Side-chain swaps in a minibinder against ribosomal protein L7Ae

A helical lysine, flanked by a leucine and a glutamate, marks this site on ribosomal protein L7Ae from Veillonellaceae. The structures and binding effects described here were all predicted by computation, and none was measured.

Target sequence: MKFESNRRGKFMTLDELKASAFVVGLKETERAIDRGEAGHVFIALDCDDRISLPLRNVCAKAGISVTDDFTKKEIGRACGIKVKAASAAVLASR

Starting binder, 75 residues: PIDVKTPKEARKYLKKLQKELGLTDPSKIAIIEDNILAYDIENGPSGDWQKYYKELAEAVESMAKEEKAAKAKNQ

The two are predicted to dock like this:
Amino acid sequence: MKFESNRRGKFMTLDELKASAFVVGLKETERAIDRGEAGHVFIALDCDDRISLPLRNVCAKAGISVTDDFTKKEIGRACGIKVKAASAAVLASR
Amino acid sequence: PIDVKTPKEARKYLKKLQKELGLTDPSKIAIIEDNILAYDIENGPSGDWQKYYKELAEAVESMAKEEKAAKAKNQ
């Protein structure tokens, strides 16, 4: 038995993002967090730290799990938009 | 044709295009602004702003078309 439960128990795939109720973009992600509506957040792995680090800190303070395995292009495409997205938030309720 | 060399010009002309095409959805307006900000942080004045503006303009056109379709569905 593996001793270390190193599952990042908060991984989500892009397919799960697509199938969820979500908002897309930095501003919409921040708004969802502020309203207590965000259950999970995607942060692009290729985002400049000046953008991603503040958002990562906000998620940590709110206890919101983060997936950072995907690029801005991949997140945008999964969300059905023709622009890159530095983040997306999966809405917690309904 | 619009000659866009700076983030300020890109913002100005994209705002004009949004109004011209009737894009009013605040979330779509916000994602365009997010993209301009991120590109500016990463590239600054050295970015290829004309090419980037063209890409965002195409996205604005697509978003406006979607908004029109959504409004027609509600009628």
């Amino acid at each position: 038995m593996k001793f270390e439960s190193n599952r990042r128990g908060k991984f989500m795939t892009l397919d799960e993002l697509k199938a969820s109720a979500f908002v897309v973009g930095l501003k919409e992600t921040e708004r969802a967090i502020d309203r207590g509506e965000a259950g999970h957040v995607f942060i692009a792995l290729d985002c400049d730290d000046r953008i991603s680090l503040p958002l990562r800190n906000v998620c940590a303070k709110a206890g919101i799990s983060v997936t950072d395995d995907f690029t801005k292009k991949e997140i945008g495409r999964a969300c059905g938009i023709k622009v890159k997205a530095a983040s997306a938030a999966v809405l917690a309720s309904r | 044709p619009i000659d866009v060399k700076t983030p300020k010009e890109a913002r100005k002309y994209l705002k004009k295009l949004q109004k011209e095409l009737g894009l009013t959805d605040p979330s779509k307006i916000a994602i365009i602004e997010d993209n301009i900000l991120a590109y500016d942080i990463e590239n600054g004045p050295s970015g290829d702003w004309q090419k980037y503006y063209k890409e965002l303009a195409e996205a604005v056109e697509s978003m406006a078309k979607e908004e029109k379709a959504a409004k027609a569905k509600n009628q």

That lysine, Lys27, lay against the binder's second helix, which also reached the target's Ile81 to Ala85 loop and a patch formed by Asp48, Arg50, Ile51 and Lys72. Each mutant was compared with its parent, the best design up to that point.

The first mutant, with binder swaps Ser27 to Thr and Glu42 to Asp, scored far below the start. Ser27 had rested against target Glu28, and Glu42 had formed a salt bridge with target Lys72. The mutant could not be placed reliably. A shorter acid may fall short of Lys72, but neither swap was tested alone.

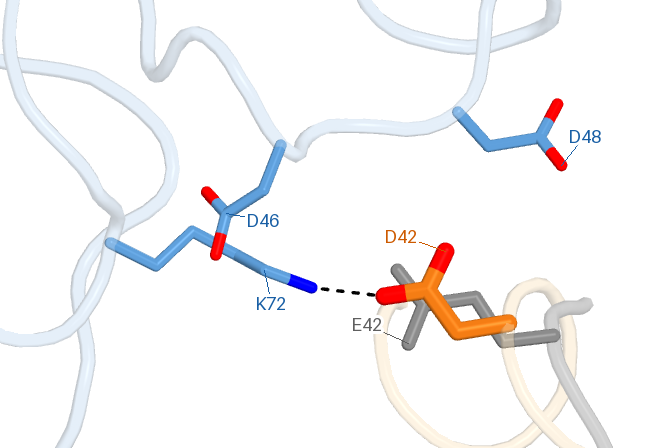
Glu42 to Asp, with the old side chain gray, the new one orange, and target Asp46, Asp48 and Lys72 blue. The close-ups each come from a single predicted structure, whose polar contacts are dashed; the text counts only contacts that most of the models share.

Ala30 to Asp, Leu37 to Glu and Ala38 to Ile together outperformed the parent in silico. Asp30 stayed against target Lys27 and added a salt bridge to Arg31, despite the like charge of Glu28 nearby. Glu37 paired with Lys27 where leucine had made no lasting contact, and Ile38 packed against target Ile51, which alanine had only grazed. Binder Asp34 also gained a salt bridge to Lys27. Better charge matching and fuller packing probably shared the credit, and all three swaps were carried forward.

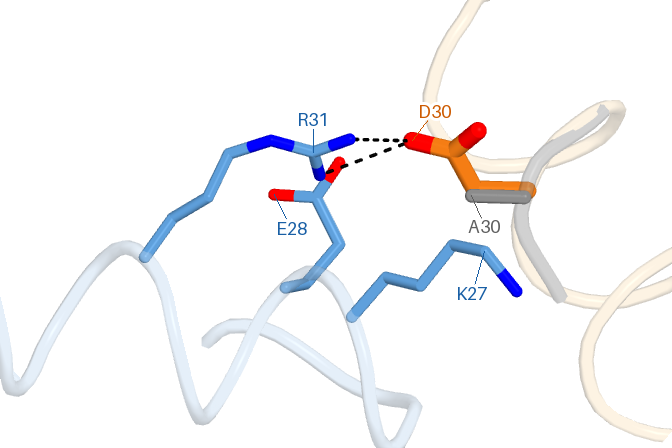
Ala30 to Asp, beside target Lys27, Glu28 and Arg31.

With Asp34 to Trp and Asn35 to Asp, the design underperformed heavily in silico. Asp34 had hydrogen-bonded to the target backbone at Leu26 and paired with Lys27, while Asn35 had touched Val83 and bonded to the backbone of Lys84. No credible complex emerged, perhaps because such backbone bonds demand polar groups of a particular size and kind.

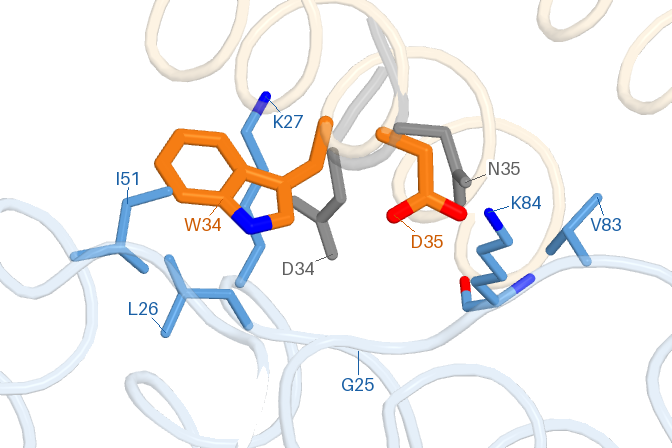
Asp34 to Trp and Asn35 to Asp, with target Leu26, Lys27, Val83 and Lys84.

Gln18 to Met in the first helix and Tyr52 to Leu in the third scored above the parent, and both were kept. Neither position held a steady contact with the target before or after, and binder Asn35 lost its packing against target Val83. The contacts did not explain the gain.

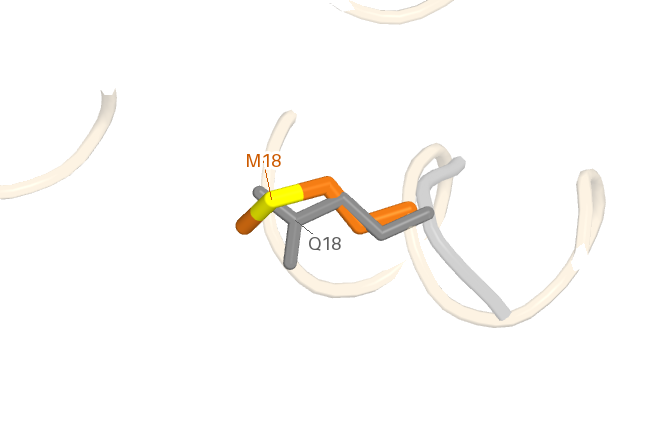
Gln18 to Met, with no target residue close enough to draw.

Lys12 to Arg scored about level with the parent and was not adopted. This first-helix position kept its positive charge and stayed out of the interface, although binder Asn35 regained its contact with target Val83.

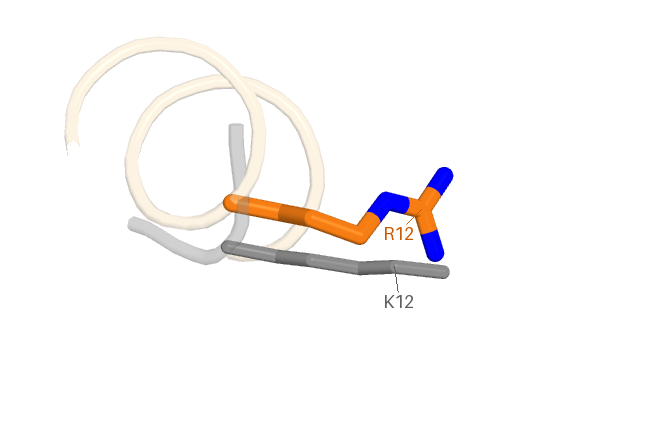
Lys12 to Arg, with no target residue in range.

Lengthening Asn35 to Gln gave a mutant that underperformed in silico. Glutamine kept the hydrogen bond to the backbone of target Lys84 and added packing against Val83, so the contacts offered no clear cause. The longer, more flexible amide may cost more to hold in place.

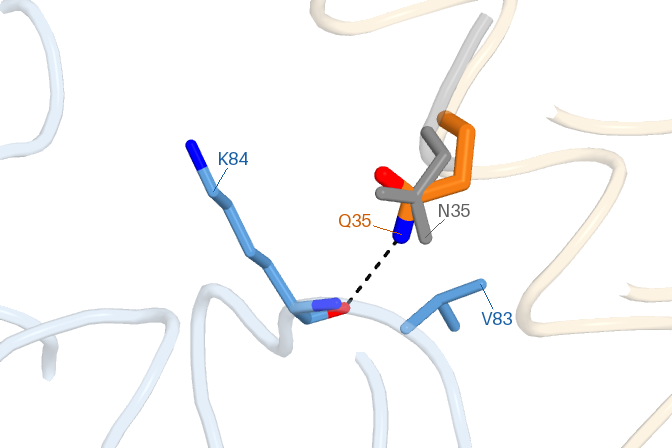
Asn35 to Gln, next to target Val83 and Lys84.

Glu42 to Gln scored below the parent. Glutamate had bonded to the backbone of target Asp48, lain against Asp48 and Ile51, and formed the salt bridge with Lys72. Glutamine made only a hydrogen bond to Lys72. Since the two side chains are nearly the same size, the negative charge was the likely difference.

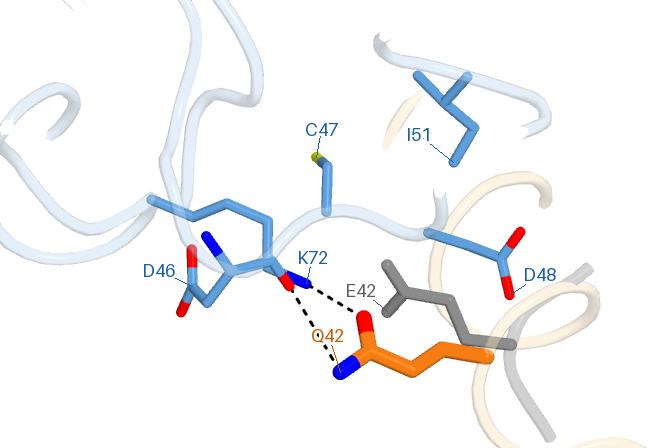
Glu42 to Gln, among target Asp48, Ile51 and Lys72.

The combination of Glu33 to Tyr, Asp34 to Tyr and Ile38 to Leu scored far below the parent and gave no trustworthy binding arrangement. Glu33 had only brushed target Lys27, whereas Asp34 had engaged both its charge and the backbone at Leu26 and Lys27, and Ile38 had covered Ile51. Losing the aspartate was a plausible cause, though the three effects could not be separated.

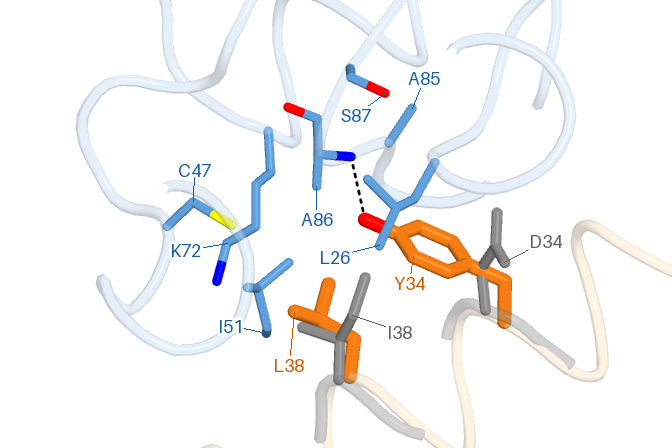
Asp34 to Tyr and Ile38 to Leu, with target residues including Leu26, Ile51 and Ala85.

A mutant carrying Asp34 to Gly, Leu56 to Phe and Ala59 to Val underperformed by a wide margin in silico, and its position on the target was uncertain. Glycine removed the carboxylate and may have loosened the second helix. Leu56 and Ala59, on the third helix, had just reached target Val83, where larger side chains might have caused crowding.

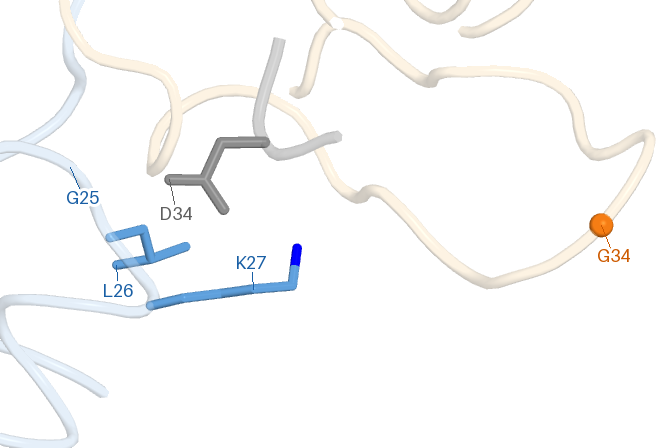
Asp34 to Gly, laid onto the parent's pose beside target Gly25, Leu26 and Lys27.

Glu37 to Tyr with Ser62 to Tyr scored far below the parent. Glu37 had paired with target Lys27, and Ser62 had scarcely met Lys82. No dependable complex was modelled, so either the lost charge or the added aromatic bulk could have been responsible.

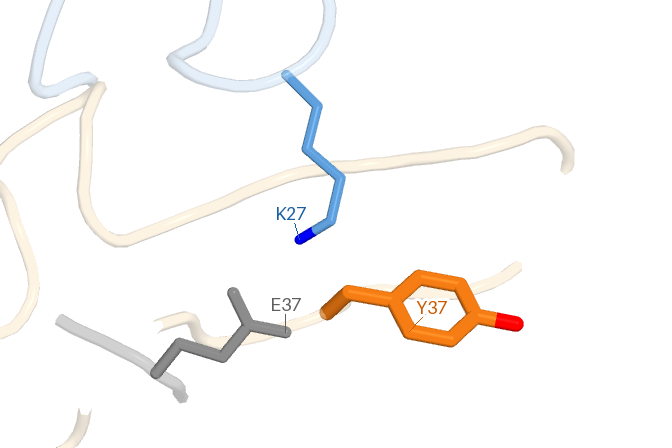
Glu37 to Tyr, laid onto the parent's pose near target Lys27.

Swapping Asp30 to Glu and Leu56 to Val left the design roughly tied with the parent, which was retained. Glu30 reproduced the aspartate's contacts, including the salt bridge to target Arg31, suggesting that either acid suits this position. Val56 gave up a marginal contact with target Val83, while binder Asn35 and Ala59 settled against Val83 and Lys82, respectively.

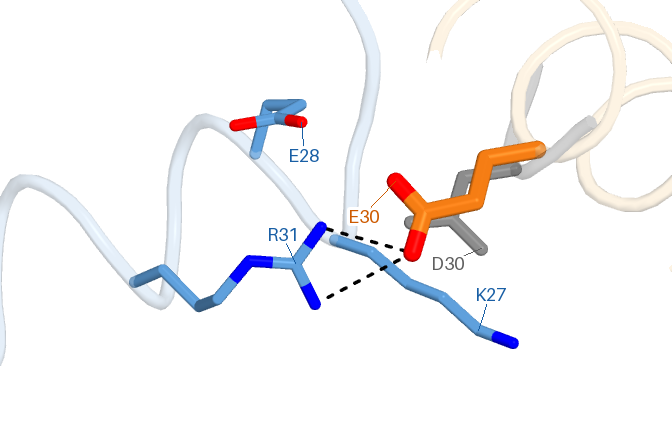
Asp30 to Glu, facing target Lys27, Glu28 and Arg31.

Ile2 to Pro, in the binder's N-terminal loop, outperformed the parent in silico and was carried forward. Neither residue made steady contact with the target. Elsewhere, binder Asp30 gained packing against target Glu28, and Asp34 against Lys27. Proline may have stiffened the loop, but any effect on the interface was presumably indirect.

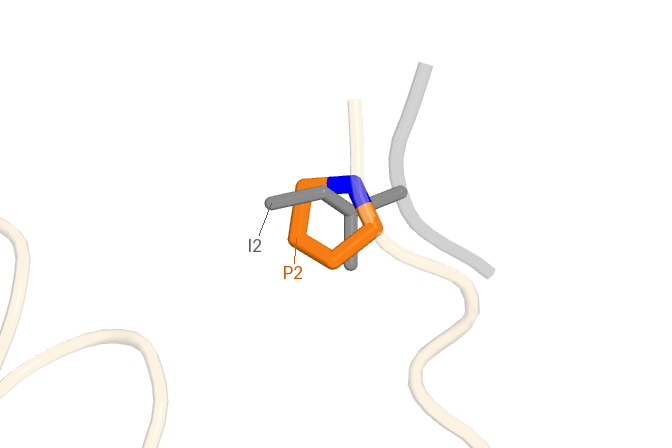
Ile2 to Pro, with no target residue near enough to show.

Asp30 to Ala combined with Asn35 to Ser scored below this new parent. Alanine still touched target Lys27 but lost Glu28 and the salt bridge to Arg31. Serine only skimmed Val83 and Lys84, apparently too short for the backbone hydrogen bond. Binder Ile31 also slipped off target Ala85.

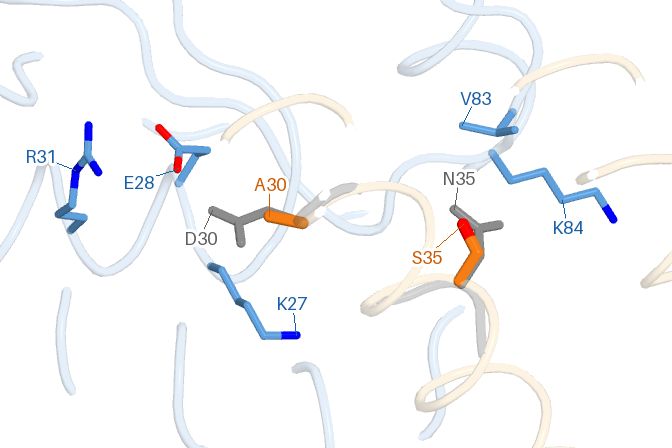
Asp30 to Ala and Asn35 to Ser, with target Lys27, Arg31, Val83 and Lys84.

Together, Asp30 to Gly, Asn35 to Gln and Ala59 to Val underperformed severely in silico. Glycine lost the bridge to target Arg31 and hardly reached Lys27. Gln35 kept the bond to Lys84 and joined Val59 against Val83, and binder Ile38 picked up target Leu26. However, binder Ile31 lost Val83 and Ala85, and Asp34 lost its bond to the Lys27 backbone. The new packing seemed a poor exchange for these contacts.

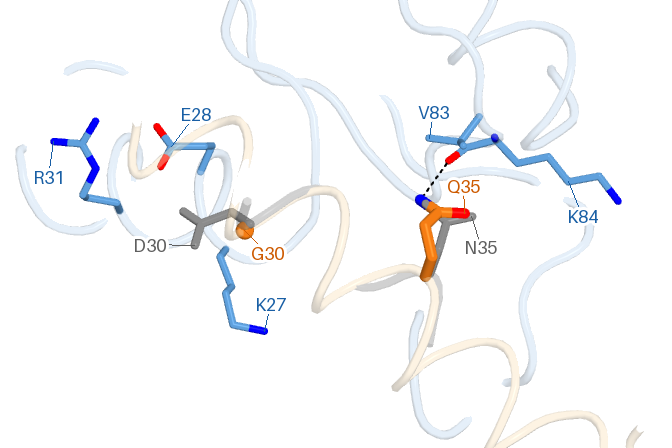
Asp30 to Gly and Asn35 to Gln, with target Lys27, Arg31, Val83 and Lys84.

On its own, Leu56 to Phe scored far below the parent. The ring packed against target Val83, which leucine had only grazed, and binder Asn35 and Ile38 gained contacts with Val83 and Leu26. Farther along the second helix, though, Ile41 lost its packing against target Arg50, as did Glu42 against Asp48 and Ile51. Bulk on one side of the interface may have tilted the binder away from the other.

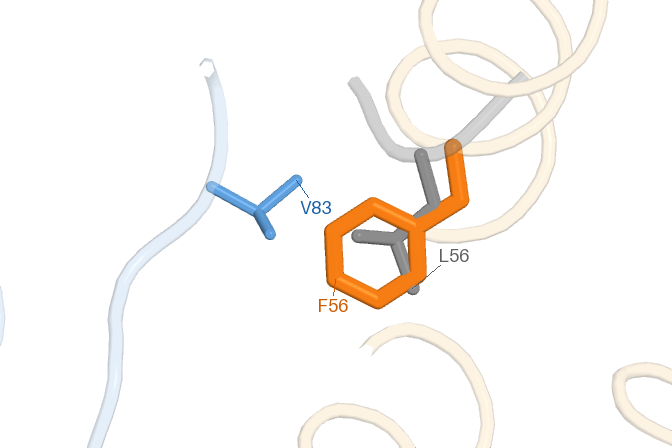
Leu56 to Phe, beside target Val83.

The single swap Asp34 to Tyr greatly underperformed in silico. Tyrosine still lay against target Leu26 and Lys27, but the backbone hydrogen bonds and the salt bridge were gone. Binder Ile31 also lost Val83 and Ala85, and Asp30 lost its packing against Glu28. Leu26 and Lys27 begin a target helix, where exposed backbone NH groups typically welcome a small carboxylate. That would fit the poor showing of the tryptophan and glycine mutants too.

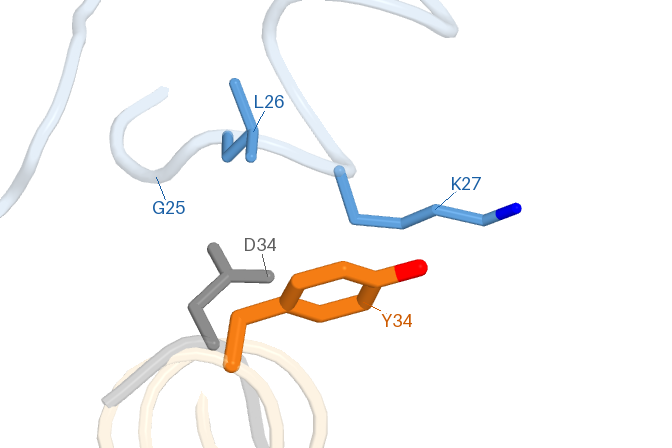
Asp34 to Tyr, against target Gly25, Leu26 and Lys27.

Asp34 to Ala, Glu42 to Lys and Leu56 to Val produced a mutant that scored far below the parent and could not be positioned with confidence. Alanine could not supply the aspartate's polar bonds, and Lys42 put a positive charge where glutamate had paired with target Lys72. Val56 had been tolerated alongside Glu30, so the two lost acids were the likelier causes.

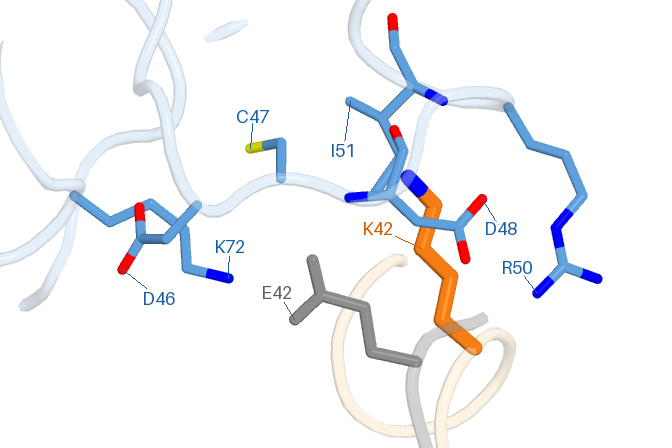
Glu42 to Lys, laid onto the parent's pose near target Asp48, Arg50, Ile51 and Lys72.

The best design overall carried Ile2 to Pro, Gln18 to Met, Ala30 to Asp, Leu37 to Glu, Ala38 to Ile and Tyr52 to Leu. It scored far above the start, and its interface was predicted with confidence.

Final sequence: PPDVKTPKEARKYLKKLMKELGLTDPSKIDIIEDNIEIYDIENGPSGDWQKLYKELAEAVESMAKEEKAAKAKNQ

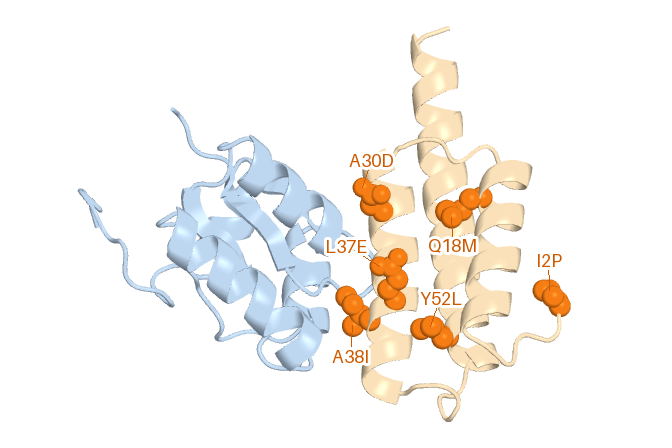
The final complex, with the target pale blue, the binder pale orange, and side chains that differ from the start as orange spheres.

The predictions favored a binder whose second helix presented acids to the target's basic residues. Binder Asp34 engaged Lys27 and the backbone at the start of that helix, and Glu42 reached Lys72, with single swaps supporting both choices. Asp or Glu at position 30 facing Arg31, and Glu37 facing Lys27, were also favored, though only tested in combination. At position 35, asparagine was preferred to glutamine for bonding to the Lys84 backbone. Binder isoleucines supplied the hydrophobic packing: Ile31 on target Ile81, Val83 and Ala85, Ile38 on Ile51, and Ile41 on Arg50 and Ile51. Pro2, and Met18 with Leu52, helped for reasons the contacts left unclear. The predictions disfavored replacing Asp34, removing the negative charge at position 42, and placing phenylalanine at position 56, where extra packing against Val83 came with lost contacts across the site.